# Shaping a nanobody against NlpE

The target is the copper resistance protein NlpE from Uruburuella, or possibly one domain of it. The site considered here spans several strands and their neighboring loops, with a mixture of aromatic, charged and small side chains.

Target sequence: MSRFKTLFYPLAAAWALAACAAPSAPTAPVAPDMHNARISLDWAGTYQGTLPCASCSGIRTELILRDNGSYDLRETYLGNPQTAFEGRGTFSWNPAGDTVTLYRDGRSYFVGENHLIALDADGRRVEGALAEAYILQKTH

The binder is a 114-residue nanobody whose three variable loops are called CDR1, CDR2 and CDR3.

Starting binder: QVQLVESGGGLVQVGGSLRLSCVVSGSISNIYLVGWYRQAPGKRREMVADIAYLGDTRYAGSVKGRFTISRDNAKKTSYLQMNNVKPEDTGVYYCRLRGFGEYWGQGTQVTVSS

Computed backbone of the complex, before any changes:
């Protein structure tokens, strides 16, 4: 009696390949706009300006947007005494590719050529005499 | 013109429950971080819980499992459900909103009695 036939099945193991989930970034198709800021502009970089402040003399703002989708935000509330706040995280583009929103803070910026416009609480640009006060310039 | 109004503070017995509310008024989108902070006498104001506009939450370790933060965007309201309260939970509770700017409520007192 010889006991030397153990058949090993080479399992055709091919399934560890449960398809890598496609990123679900675009939920709805947006008509191609080859001129939107995400696609058309050199938007990554450092942006600076002094934003209006209801309770202080201004908010000196530095915002860094990186190609990998990360940001750093520094805000200095100008006054006596001065205080500083720092934030970091990721940002997302709106479907049109012209606006970024910081996570988790929720602050939004319109992305122009070599500048950002800080948007108001409704996600709109401030109009009228103060409109230019909300511009952050790219400094690189 | 963004204002935060807290309510629901008061006296509660140890082991009891209390629900705080924070109503956001003014013209604002729902894209903001809202949270609750507290300050006991002689201590720094500390974060208790917050909830981002996509619904993810954070809790201070001292309240995790006992407190629950939620938000109702249609009512522009945040809630802090405080269960199994302890004497250490006594303090002034402030609502905070961060988005286009930073806003604080005036606070509501919570007192846990033994």

All structures and binding outcomes here are computed, and none is measured in the lab. Residues are numbered sequentially along each chain, not by an antibody scheme. Each variant is compared with the parent sequence, meaning the best design so far. At first this is the starting binder, which has no reliably modeled position on the target.

## The binder's three loops

Does D56E, in the binder's CDR2, reduce predicted binding to the target?

Result: Yes, it reduces it. Glutamate keeps aspartate's negative charge and extends its reach by one carbon. Neither version of the binder docks convincingly, so no contact explains the decline. The starting binder remains the parent sequence.

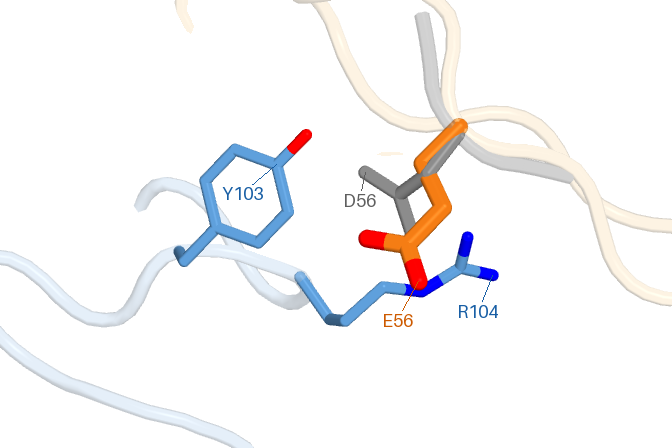
D56E near target Y103 and R104, with the old binder laid onto the new pose, the old side chain in gray, the new one in orange and target residues in blue. These views use one predicted model apiece and draw its polar contacts as dashes; the description keeps to bonds found in a majority of the models.

Is the L54N variant, also in CDR2, predicted to bind less well than the parent sequence?

Result: Yes, weaker binding is predicted. A hydrophobic leucine gives way to a polar amide that can donate and accept hydrogen bonds. The placement stays uncertain, with no identifiable partner for either side chain, and the swap is dropped.

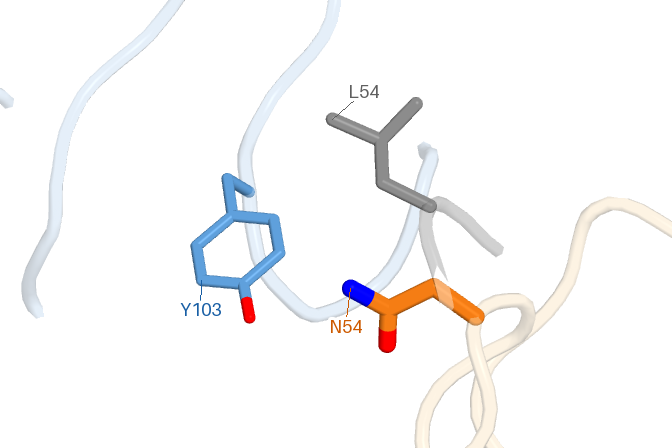
L54N beside target Y103.

Is D56S/R98T/G99N/F100M predicted to be affinity-enhancing, affinity-reducing or affinity-neutral?

Result: Affinity-reducing, by prediction. CDR2 loses a negative charge, while CDR3 loses a positive charge, a flexible glycine and an aromatic ring. With no dependable model of the complex, none of these can be singled out, and none is kept.

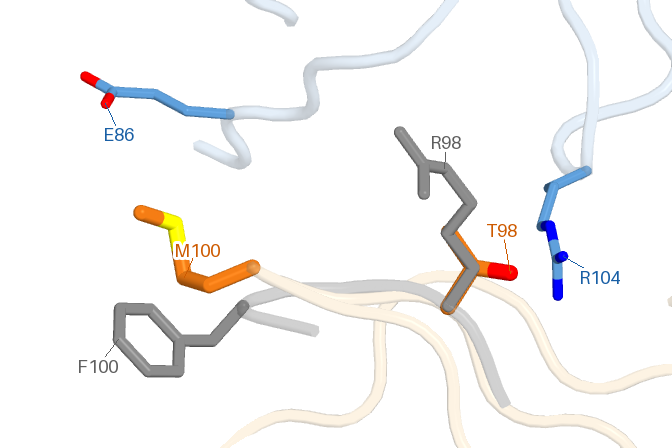
F100M and R98T with target E86 and R104, the old binder laid onto the new pose.

How would you classify the expected effect of S27Y/I28L/D50T/G99H on affinity?

Result: The expected effect is affinity-reducing. The variant adds an aromatic ring and reshapes a hydrophobic side chain in CDR1, removes an acid from CDR2, and puts a histidine in CDR3. Its orientation on the target is unresolved, so the cause is unknown. The parent sequence stays.

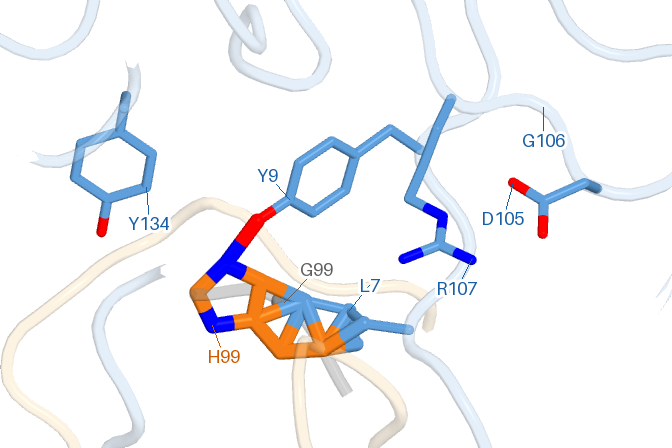
G99H with target residues including D105, G106, R107 and Y134.

Does S27R/Y53M/D56V/G99D leave the binder's predicted affinity intact?

Result: No, predicted affinity drops. CDR1 gains a positive charge and CDR3 a negative one, while CDR2 trades a tyrosine and an acid for nonpolar side chains. This rearrangement of charge yields no trustworthy interface to interpret, and it is set aside.

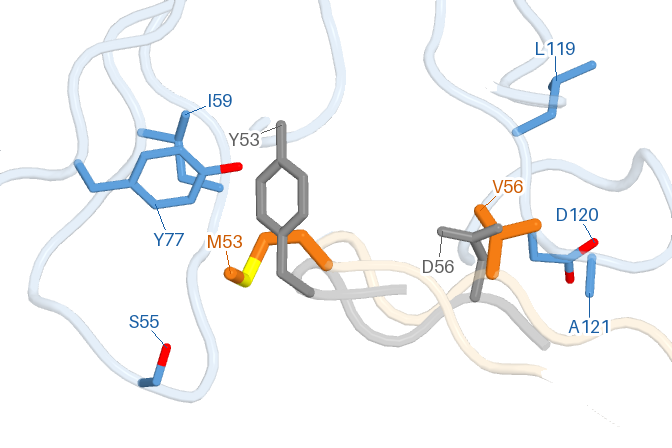
D56V and Y53M with target S55, I59, Y77, L119, D120 and A121, the old binder laid onto the new pose.

Is the Y53F variant a stronger binder than the parent sequence in the prediction?

Result: No, it is predicted to be weaker. This CDR2 swap keeps the aromatic ring and removes only its hydroxyl. It is tempting to blame a lost hydrogen bond, but neither model is secure enough to show one. The binder keeps Y53.

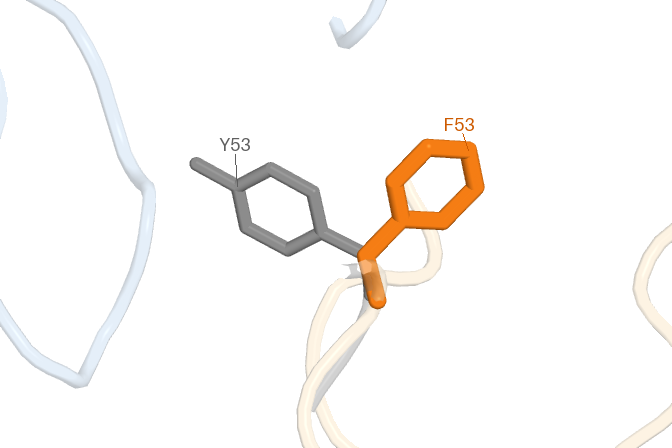
Y53F, with the old binder laid onto the new pose and no target residue close enough to be drawn.

Does I31F/L33Y/F100E/G101Q reduce modeled binding to the target?

Result: Yes, modeled binding falls. CDR1 becomes more aromatic, while CDR3 becomes more polar and loses a glycine. The binder still finds no settled position, leaving the decline unexplained, and the swaps are discarded.

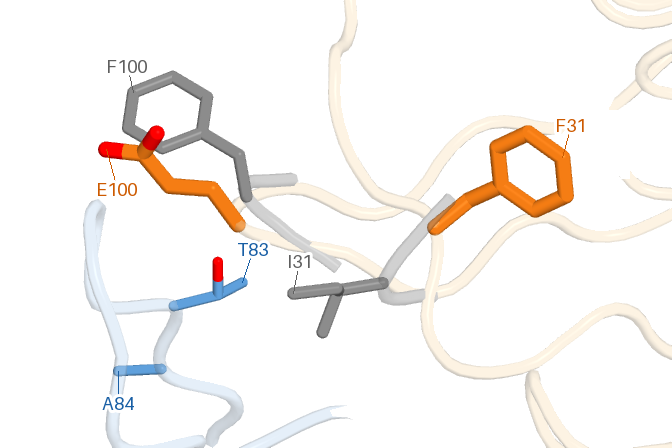
F100E and I31F with target T83 and A84, the old binder laid onto the new pose.

Would the Y32A variant be expected to bind less well than the parent sequence?

Result: Yes, poorer binding is expected. Alanine cuts this CDR1 side chain down to a methyl group. The ring could be supporting the loop or offering surface to the target, but these uncertain models cannot say which, if either. The binder keeps Y32.

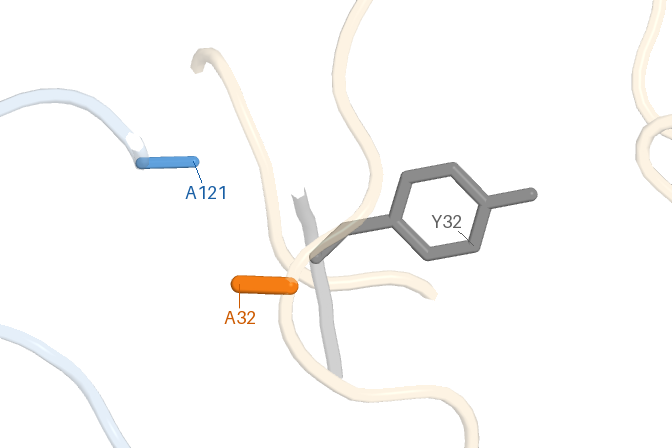
Y32A near target A121.

## CDR2, CDR3 and the target surface

Where does N30K/L33Q/D56E/E102D fall in the prediction: affinity-enhancing, affinity-reducing or affinity-neutral?

Result: It is predicted to be affinity-enhancing, by a large margin. The binder now takes up a defined position. In CDR2, binder E56 lies against target Y103 and R104. Its carboxylate forms a salt bridge with R104, a natural pairing of opposite charges, and its backbone hydrogen-bonds to the same residue.

In CDR3, binder D102 rests against target Y77, hydrogen-bonds to T83, and uses its backbone to bond with S55. The CDR1 swaps show less: binder Q33 only brushes target F85 and R104, and K30 has no consistent partner.

No swap can take the credit separately. D56E alone lowers predicted binding, so its salt bridge appears to depend on the accompanying changes. The whole variant becomes the parent sequence.

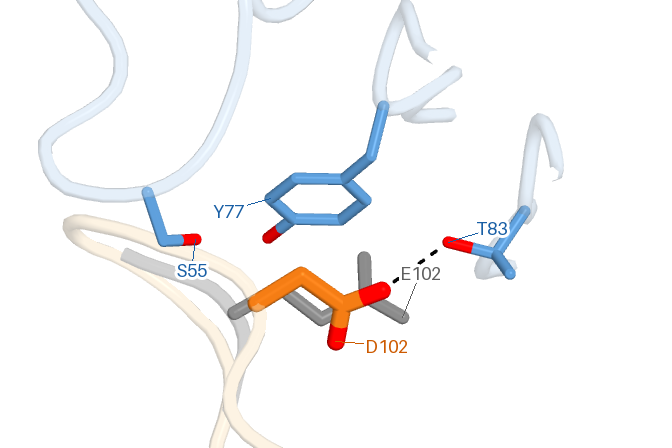
E102D with target S55, Y77 and T83, the old binder laid onto the new pose.

How would you classify the expected effect of A52G/L54N/R98P/G99S, spread over CDR2 and CDR3?

Result: Strongly affinity-reducing, in the prediction. In the parent sequence, binder R98 forms salt bridges with target E75 and D105, hydrogen-bonds to Y77, and lies against Y77 and F85. The backbone of binder G99 bonds to target Y77 and R107. Binder A52 touches target R104, while L54 makes no lasting contact.

The variant loses this defined placement. Proline cannot replace arginine's charge, and altering positions 98 and 99 together may constrain CDR3, but the comparison cannot separate these possibilities from the CDR2 changes. The parent sequence is retained.

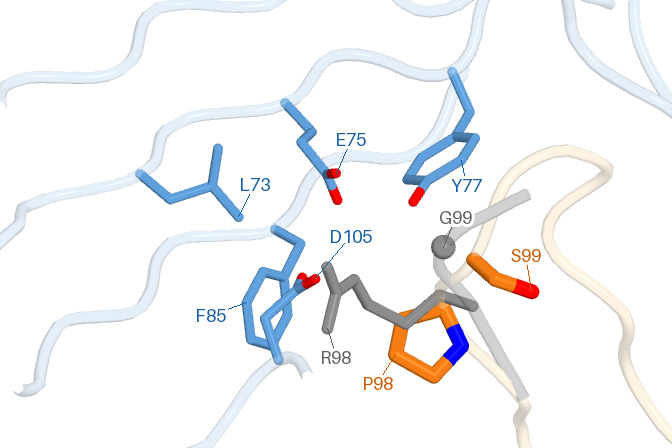
R98P and G99S with target L73, E75, Y77, F85 and D105, the variant laid onto the earlier design's pose.

Does A52G/L54N/R58E/R98P leave predicted affinity intact?

Result: No, predicted affinity actually increases. Binder P98 gives up arginine's salt bridges and hydrogen bond but still sits against target Y77 and F85, whose aromatic faces suit its compact ring. Those salt bridges are therefore dispensable in this setting.

CDR2 reorganizes around target R104. Binder R58 only grazes target F85 and E86, whereas E58 lies against R104 and forms a salt bridge with R88. An acid plausibly suits these arginines better than another positive charge does. Binder N54 now contacts target Y103 and R104, while G52 hardly reaches R104 and E56 leaves Y103. Binder Y53 gains a backbone-to-backbone hydrogen bond with target R104 and contact with G106, and binder Y32 settles against target R107.

This variant differs from the previous one only in carrying R58E and keeping G99. The three shared swaps can thus be accommodated, though which difference matters is not isolated. It becomes the parent sequence.

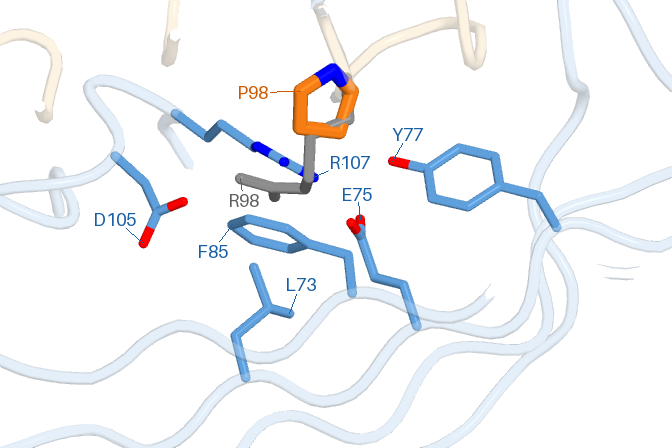
R98P with target L73, E75, Y77, F85, D105 and R107.

## Around target Y77, R104 and R107

Is the G99I variant predicted to bind more strongly than the parent sequence?

Result: No, it is predicted to be far weaker. The backbone of binder G99, in CDR3, hydrogen-bonds to target Y77. With isoleucine there, the complex can no longer be modeled reliably. A bulky side chain that branches close to the backbone may crowd the site or distort the loop. The swap is dropped.

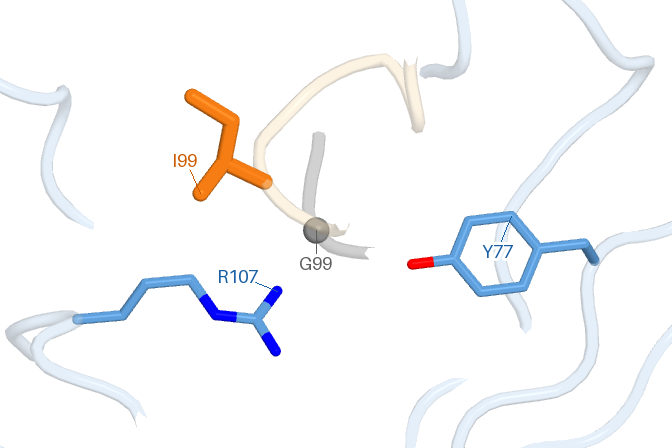
G99I with target Y77 and R107.

Does G99S on its own reduce predicted binding to the target?

Result: No, it increases it. Binder S99 keeps the backbone hydrogen bond to target Y77 and adds one to R107. Since both use the backbone, serine may help by steadying the loop while taking up little room.

The same swap is part of the A52G/L54N/R98P/G99S variant, which is predicted to be much weaker and differs from this one only at position 58. With the other swaps in place, then, the prediction clearly favors E58 over R58. The S99 variant becomes the parent sequence.

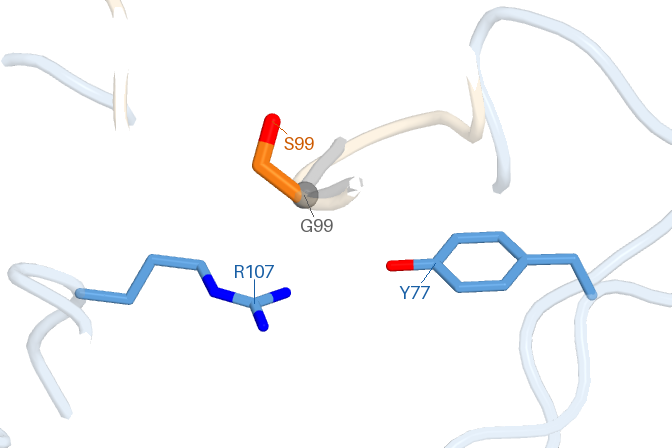
G99S with target Y77 and R107.

Would the N54M variant be expected to bind less well than the parent sequence?

Result: Yes, much weaker binding is predicted. Binder N54, in CDR2, sits against target Y103 and R104, and with methionine the binder loses its well-defined position. A short polar side chain may fit this arrangement better than a long nonpolar one. That preference seems to depend on context, since L54N alone lowers the starting binder's predicted binding and leucine is tolerated in an earlier parent sequence. N54 stays.

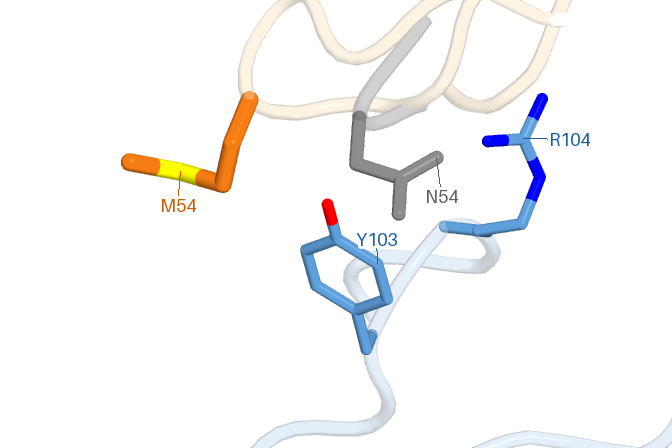
N54M with target Y103 and R104.

Is Y32S/Q33I/F100M/D102E expected to be affinity-enhancing, affinity-reducing or affinity-neutral?

Result: It is expected to be strongly affinity-reducing. In CDR1, binder Y32 covers target G106 and R107, whereas S32 hydrogen-bonds to D105 and its backbone. Binder I33 keeps glutamine's contact with target F85 and adds D105, but cannot make its hydrogen bond to R104.

In CDR3, binder F100 lies against target R107, D120 and A121 and shares a backbone hydrogen bond with A54. M100 merely skims target Y77. Binder E102 keeps the bonds to target S55 and T83, but leans on T83 instead of Y77.

Elsewhere, binder E56 loses its salt bridge with target R104, P98 leaves target Y77, and K30 shifts from the backbone of target A121 to that of G106. New hydrogen bonds join binder D50 to target R104 and binder R96 to target T83. These gains apparently cannot offset the lost aromatic packing and salt bridge, though no single swap can be blamed. The parent sequence stands.

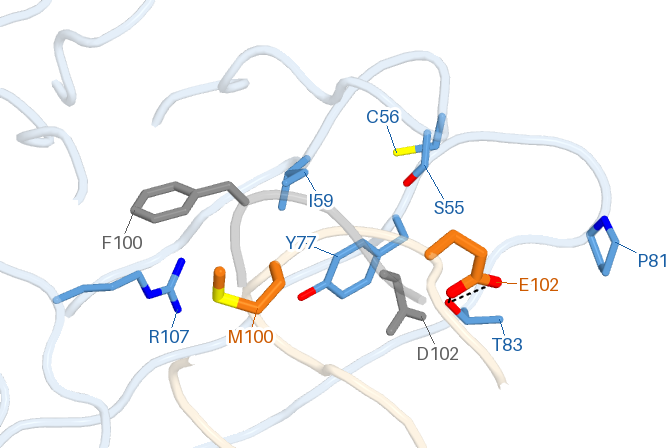
D102E and F100M with target S55, C56, I59, Y77, P81, T83 and R107.

## The whole interface

The best design carries N30K/L33Q/A52G/L54N/D56E/R58E/R98P/G99S/E102D. It is predicted to bind far better than the starting binder, with a confidently modeled interface.

Final binder: QVQLVESGGGLVQVGGSLRLSCVVSGSISKIYQVGWYRQAPGKRREMVADIGYNGETEYAGSVKGRFTISRDNAKKTSYLQMNNVKPEDTGVYYCRLPSFGDYWGQGTQVTVSS

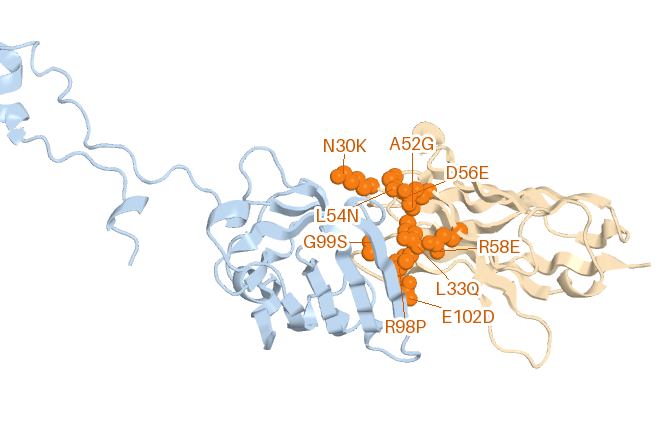
The final complex, with the target in pale blue, the binder in pale orange and side chains that differ from the start as orange spheres.

The predictions favor an acidic, polar surface around target R104. Binder D50 and E56 form salt bridges with it, Q33 and the backbone of Y53 hydrogen-bond to it, and N54 and E58 lie against it.

At target Y77 and F85, they favor a compact CDR3, with proline at binder position 98 and a small serine at 99, whose backbone reaches target Y77 and R107. The short acid at binder position 102 links target S55, Y77 and T83. Aromatic rings at binder positions 32 and 100 both meet target R107, with F100 extending to D120 and A121, although their individual contributions to this interface are not isolated.

In this background, the predictions argue against isoleucine at binder position 99, methionine at 54 and arginine at 58. They also disfavor the combined swap that removes the rings at 32 and 100. The preferred residues are best treated as a set, since D56E and L54N each lower predicted binding when made alone in the starting binder.